# A minibinder against TsaE, residue by residue

## The starting interface

The starting design was a 92-residue minibinder that laid two helices against TsaE, a tRNA threonylcarbamoyladenosine biosynthesis protein from Lentisphaera. Every structure here was computed, and every effect rests on a model's assessment of the interface rather than on measurement.

The target, possibly one domain of the protein: MISHSEQETATIAADFAKRISAPNVITLCGDLGAGKSCFARAFLQSLGVKGAITSPTFSLVNLYQSESGVQLAHMDLYRLEDDEEAYQAGIEEILHDPNTISLVEWPERLSWMLPKDALAINISHQGETERKIDLPDMNS

The starting binder: SEEERRIREARKRQEKIIKILERMIEQIKERADDPAVVANHSYRYDFLEEHFEDLIKEFPELAEEEDAKEIRKLLRKLKKLLEKAKEELAAQ

In silico complex, binder last:
Amino acid sequence: MISHSEQETATIAADFAKRISAPNVITLCGDLGAGKSCFARAFLQSLGVKGAITSPTFSLVNLYQSESGVQLAHMDLYRLEDDEEAYQAGIEEILHDPNTISLVEWPERLSWMLPKDALAINISHQGETERKIDLPDMNS
Amino acid sequence: SEEERRIREARKRQEKIIKILERMIEQIKERADDPAVVANHSYRYDFLEEHFEDLIKEFPELAEEEDAKEIRKLLRKLKKLLEKAKEELAAQ
């Protein structure tokens, strides 16, 4: 689908989030500046995160709790170097936790720790303000 | 060669799986009365078992090596511990 603004991207993210329950792993792929951070913020806010939502680029993982008590993990794996670092950061444990929804940026930095049923989202530029957002087919 | 590189990576992955399984066994022995820990370890068990079987399917020559035998042993031990923990939690 095509988004024409950050606000429309946020609406798409919020609507998608309503269809997600734990456990689930959602991957976000796209170029720098494509709108992954906007999508991630709106996704987390839709699930009830009230406080500051900060980038996990340096921490690898930021954790939140939804209004319903589900753990929410926001991962940015751009700086991830190897499997040992991923394990020590708790990524393996979090990605396979039954009460967690994980939102993972730069998933290609993981070699084997992603579950096979992870849902893939791709966000790409279509113009200055336009973005193509490819959501997974959840009706098949 | 590329095939030799892939096999070396598969052996390193088995070593990591062994370390993860050993840590999980230690944790379950200490925290079997915590339903959240038991649930987490059950999901991780399923993932690790499936990934290991996929790894052996891709590289069948590894199946008779010591690391593969050790992984099977650790998976069986962890499964028994998880089943016991689930039964004890259900009795509470």

Binder helix 1 ran past the target's Glu84, Tyr87 and Glu92. Helix 2 reached from the target's Glu93 and Pro98 to its Lys116, which formed salt bridges with binder Glu50 and Asp54. Both helices gathered around the target's Trp112.

## Around the target's Pro98

Round 1 combined two binder mutations, Arg13→Trp and Tyr43→Trp. Arg13 had rested on the target's Trp112, and Tyr43 on its Pro23 and Pro98. In this variant, predicted recognition of the target was far poorer. No reliable pose emerged. The bulky rings may have been hard to accommodate, but neither could be blamed individually.

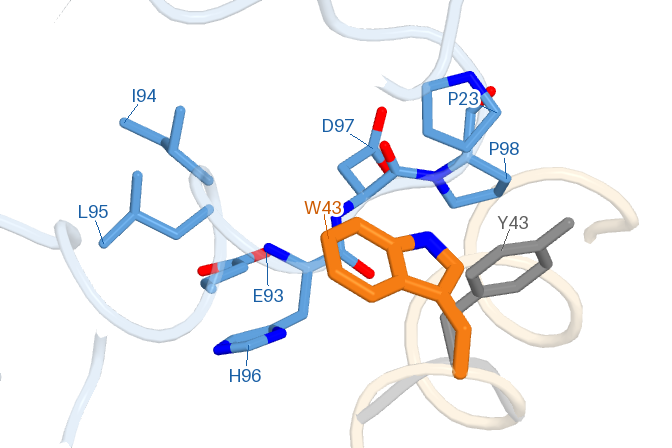
Tyr43→Trp overlaid on the parent's pose near target Pro23, His96 and Pro98, with the old side chain gray, the new one orange and target residues blue. Throughout, dashed lines are the polar contacts of just the one model drawn; the text goes by what most predictions agree on, which may be fewer bonds.

Round 2 tried Asn40→Leu, replacing a residue that hydrogen-bonded to the target's Asp97 and the backbone of its Glu93. With this mutation, modelled affinity fell sharply. The binder could not be placed with confidence. Leucine's side chain makes no hydrogen bonds, so it probably left those polar groups without a partner.

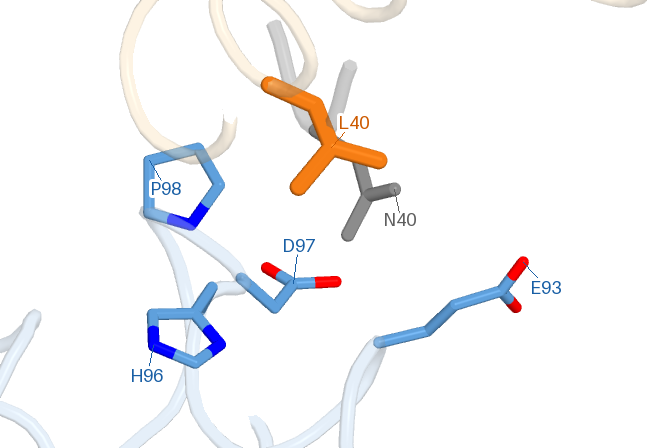
Asn40→Leu beside the target's Glu93, His96, Asp97 and Pro98.

In round 3 came Ala39→Leu, where the alanine only grazed the target's Pro98. The variant's affinity was estimated to be close to the parent's. Leucine did settle against Pro98, but the added contact apparently counted for little, and the parent was retained.

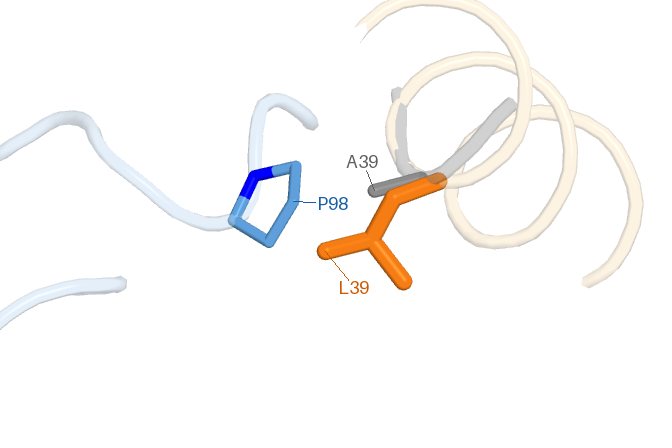
Ala39→Leu next to the target's Pro98.

## The Tyr87 side of the site

Round 4 reversed a charge on helix 1 with Arg23→Asp. The arginine had barely reached the target's Tyr87. As a result of the mutation, predicted affinity was gained, and this variant became the parent. Asp23 hydrogen-bonded to Tyr87, suggesting that a short acceptor suited the tyrosine's hydroxyl better than a long, flexible arginine.

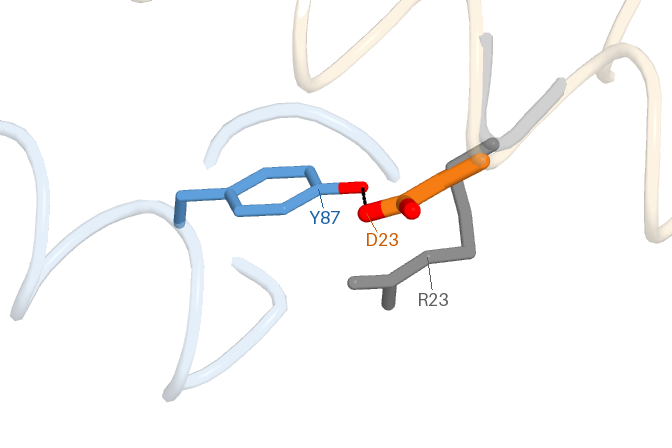
Arg23→Asp with the target's Tyr87.

Round 5 tested Lys19→Arg, at a lysine that brushed the target's Glu84, Tyr87 and Gln88. In the Arg19 variant, computed recognition was intact but no clearly better, so the parent stayed. Arginine formed a salt bridge with Glu84. Perhaps exchanging one positive group for another added little, with binder Lys16 already paired to that glutamate.

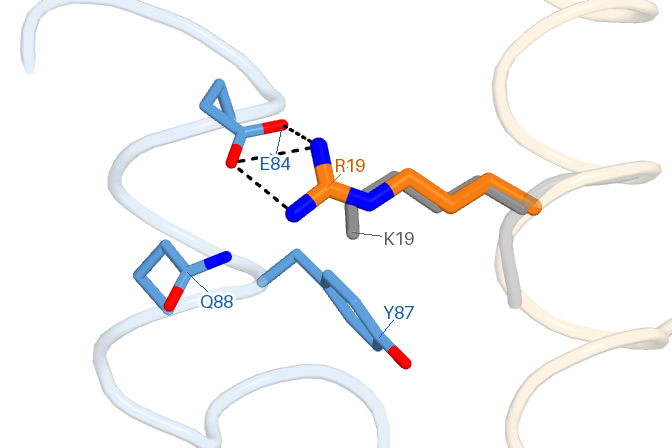
Lys19→Arg near the target's Glu84, Tyr87 and Gln88.

## Helix 2 against the proline loop

Round 6 introduced Tyr43→Arg, removing the ring that lay on the target's Pro98. The binder's predicted affinity dropped steeply. Arg43 touched the target's Pro23 and His96 and hydrogen-bonded to the His96 backbone, while binder Arg44 and Phe47 picked up target His96 and Leu114, respectively. But the Pro98 contact was gone, as was the bond from binder Asn40 to target Asp97. The new contacts seemed a poor exchange for those two.

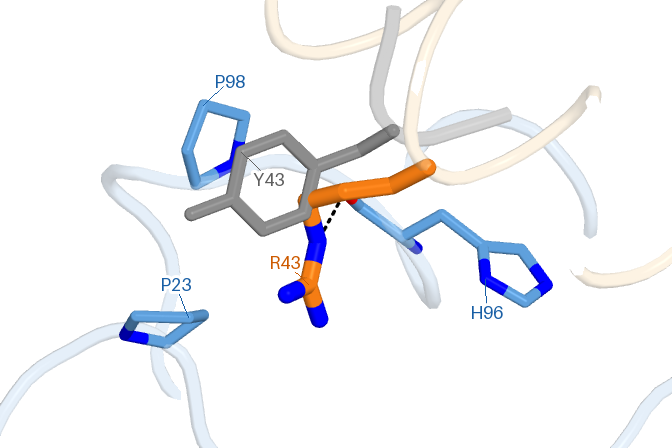
Tyr43→Arg among the target's Pro23, His96 and Pro98.

Round 7 repeated Ala39→Leu, now in the parent carrying Asp23, where the alanine still just skimmed target Pro98. The variant's affinity was estimated to be far lower than the parent's, and no dependable pose was found. The contacts did not explain the difference from round 3. A mutation tolerated in one background need not be tolerated in another.

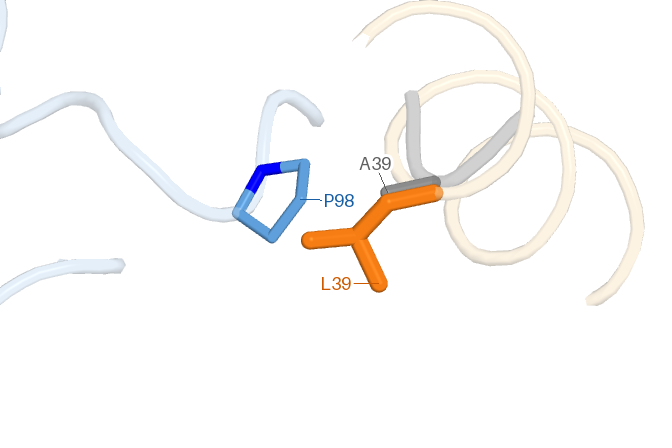
Ala39→Leu superimposed on the parent's pose beside the target's Pro98.

## The acidic patch at Asp83 and Glu84

Round 8 paired Lys16→Leu with Lys19→Arg. In the parent, Lys16 leaned on the target's Asp83 and formed a salt bridge with Glu84, while Lys19 lightly touched Glu84, Tyr87 and Gln88. Together, the mutations brought a gain in predicted affinity, and both were carried forward. Leu16 packed against Asp83 and Tyr87, and Arg19 took over the bridge to Glu84.

Since Arg19 alone had changed little in round 5, the leucine probably supplied the gain. It could cover part of the tyrosine ring while its neighbour, one helical turn away, attended to the charge.

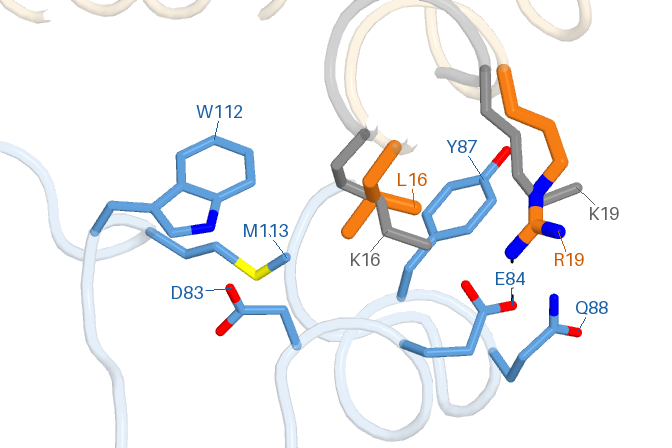
Lys16→Leu and Lys19→Arg facing the target's Asp83, Glu84, Tyr87 and Trp112.

## Packing against Pro98 and Tyr87

Round 9 combined Ala39→Leu and Tyr43→Glu, at the two binder positions that respectively grazed and packed against target Pro98. In this variant, predicted recognition was poorer, and the pair was dropped. Leu39 reached Pro98, but Glu43 made only a glancing contact with the target's His96. Losing the ring and adding an acid near an acidic surface could have hurt, though the leucine might also have contributed.

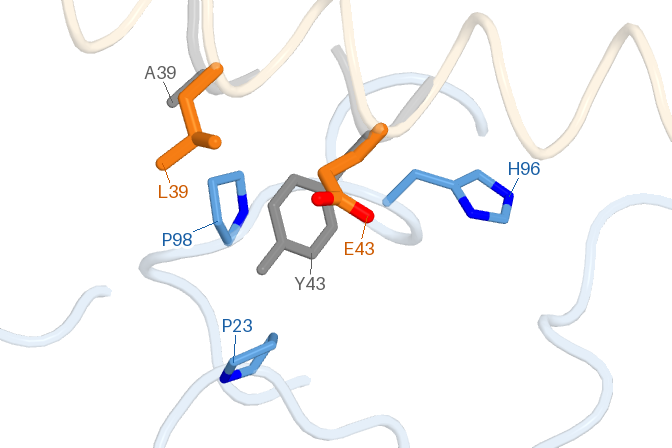
Tyr43→Glu and Ala39→Leu near the target's Pro23, His96 and Pro98.

Round 10 shortened a side chain with Ile20→Ala. The isoleucine had packed against the target's Tyr87 and Glu92. With this mutation, modelled affinity fell. Alanine kept Tyr87 but lost Glu92, and although binder Leu16 now met target Trp112 and Arg19 met Tyr87, they did not compensate. Isoleucine's bulk was probably needed to fill this space.

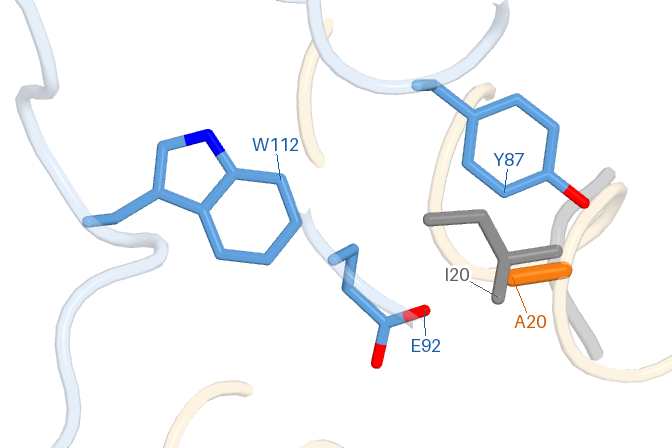
Ile20→Ala with the target's Tyr87, Glu92 and Trp112.

Round 11 tried Arg19→Met, at the residue bridging to the target's Glu84. The variant's affinity was estimated to be far below the parent's. The model found no convincing pose. Methionine is long but neutral, and with Lys16 already replaced, the acidic patch had presumably lost its nearest positive partner.

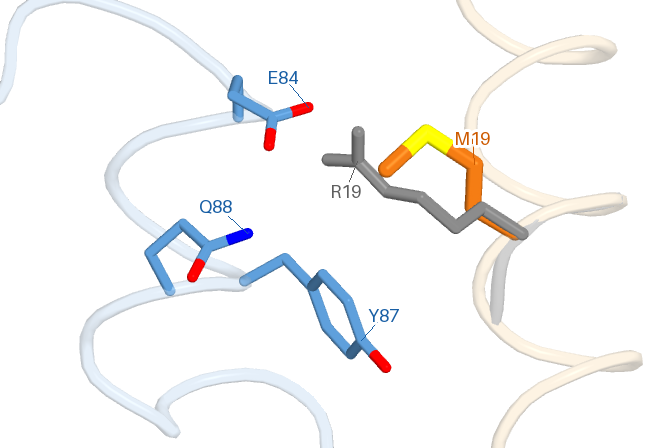
Arg19→Met laid onto the parent's pose near the target's Glu84, Tyr87 and Gln88.

## Along the face of helix 2

Round 12 replaced the binder's ring on target Pro98 through Tyr43→Val. As a result, much predicted affinity was lost. The binder shifted, leaving Val43 just brushing the target's Leu63, and binder Arg44 no longer packed on target Glu92. A small hydrophobic group apparently could not stand in for tyrosine, whose flat face suits a proline ring.

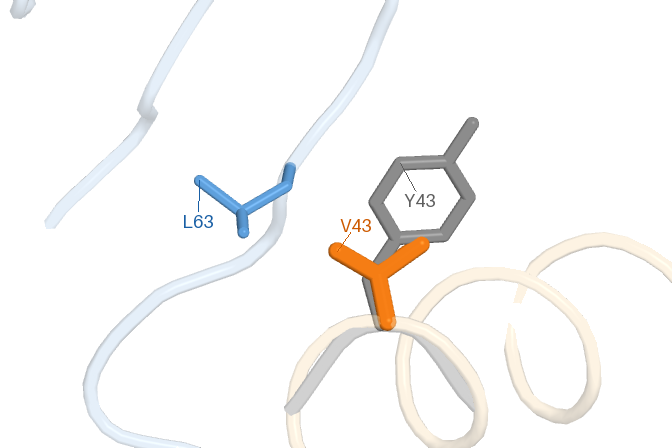
Tyr43→Val near the target's Leu63, with the old binder laid onto the new pose.

Round 13 brought together Asn40→Gln and Leu48→Thr. Asn40 had bonded to the target's Asp97 and Glu93 backbone, and Leu48 had rested on its Trp112. In this variant, computed recognition was much poorer. Gln40 hydrogen-bonded to Glu93 but only packed against Asp97 and Pro98, while Thr48 made no lasting contact.

Elsewhere, binder Asp23, Arg44 and Phe47 lost their bond to target Tyr87, packing on Glu92 and packing on Trp112, respectively. Binder Arg13 gained a hydrogen bond to target Ser111, Leu16 reached Trp112, and Tyr43 reached Pro23. Either the longer amide or the smaller, polar threonine could have unsettled the interface.

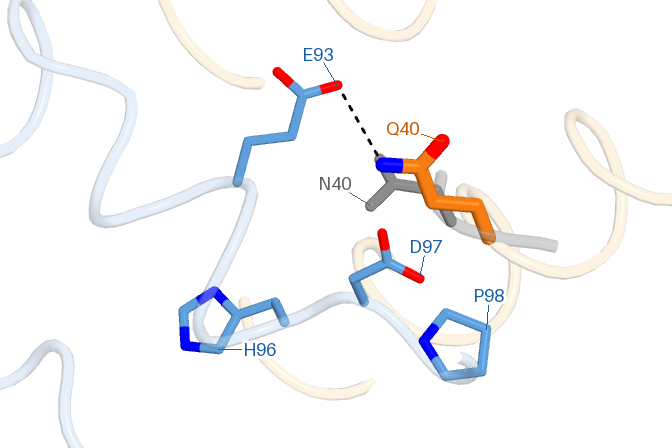
Asn40→Gln beside the target's Glu93, His96, Asp97 and Pro98.

Round 14 paired Met24→Leu with Leu48→Ala. Met24 had no persistent target contact, whereas Leu48 lay against target Trp112. With these mutations, predicted affinity declined. Neither new residue held a contact, although binder Leu16 reached target Trp112 and Tyr43 reached Pro23. Uncovering part of the tryptophan was a plausible cause, but an effect of Leu24 on the binder's own packing could not be excluded.

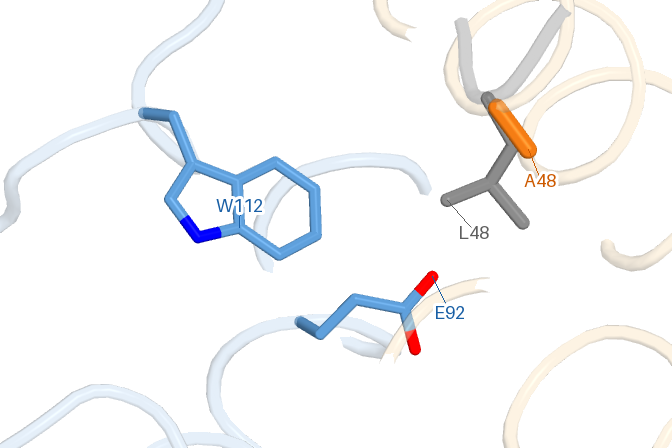
Leu48→Ala near the target's Glu92 and Trp112.

## Opposite the target's Glu84

Round 15 tested Arg19→Lys, exchanging the residue paired with target Glu84 while keeping Leu16. The variant's affinity was estimated to be close to the parent's, and arginine was kept. Lys19 packed on the target's Tyr87 without forming the salt bridge. This suggested that positive charge mattered more than that particular bond, and it supported Leu16 as the source of the gain in round 8.

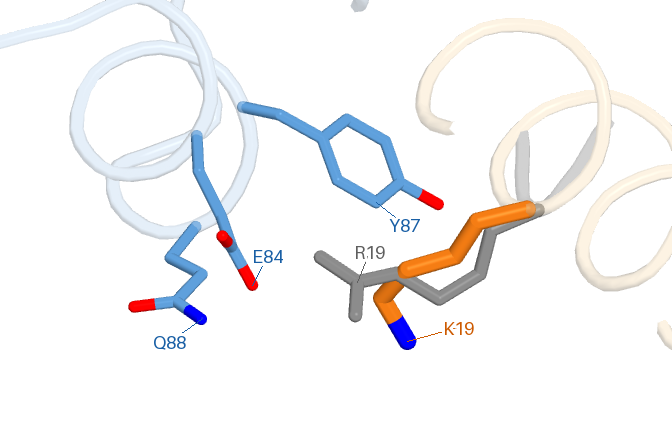
Arg19→Lys facing the target's Glu84, Tyr87 and Gln88.

Round 16 made Arg19→Phe, again at the partner of target Glu84. As a result, predicted affinity was lost, though less than with methionine. Phe19 packed on the target's Tyr87, as lysine had, but carried no charge. Across all four side chains, the simplest reading was that this position favored a cation.

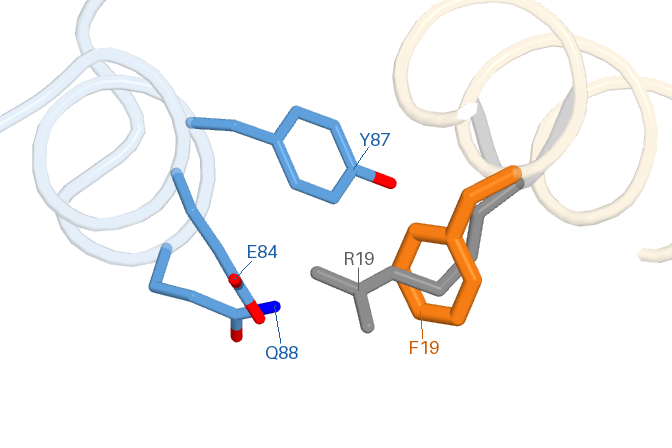
Arg19→Phe alongside the target's Glu84, Tyr87 and Gln88.

## What TsaE asks of a binder

The best design was the one from round 8, carrying Lys16→Leu, Lys19→Arg and Arg23→Asp. Its interface was confidently modelled, and it was predicted to bind far better than the starting design.

Its sequence: SEEERRIREARKRQELIIRILEDMIEQIKERADDPAVVANHSYRYDFLEEHFEDLIKEFPELAEEEDAKEIRKLLRKLKKLLEKAKEELAAQ

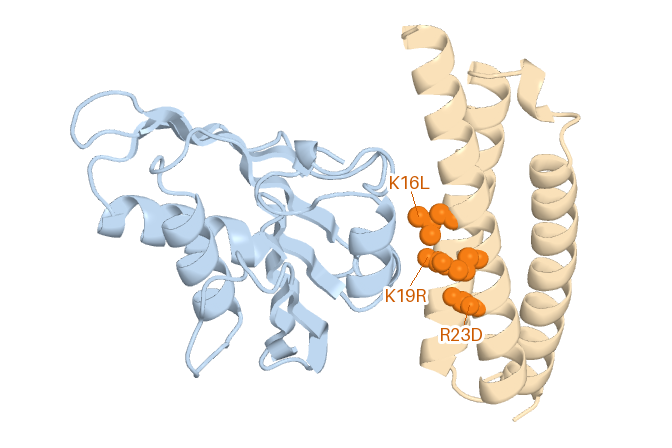
The whole final complex, with the target pale blue, the binder pale orange and the side chains that differ from the start as orange spheres.

On binder helix 1, the predictions favored surrounding the target's Tyr87 with leucine at 16, a bulky hydrophobe such as isoleucine at 20, and a hydrogen-bonding aspartate at 23. Arginine or lysine suited position 19, opposite the target's Glu84.

On helix 2, they favored keeping Asn40 for the target's Asp97 and Glu93 backbone, and Tyr43 for its Pro98. Leu48 seemed worth keeping against target Trp112, although it was never changed alone. Binder Arg13, Phe47 and His51 also covered that tryptophan, while Arg44 paired with target Glu92, and Glu50 and Asp54 with target Lys116; none of these was tested individually.

The predictions argued against a neutral residue at binder position 19, trimming 20, putting leucine at 39 or 40, or giving up the tyrosine at 43. Extra contacts were not enough to rescue a design that had lost its well-matched ones.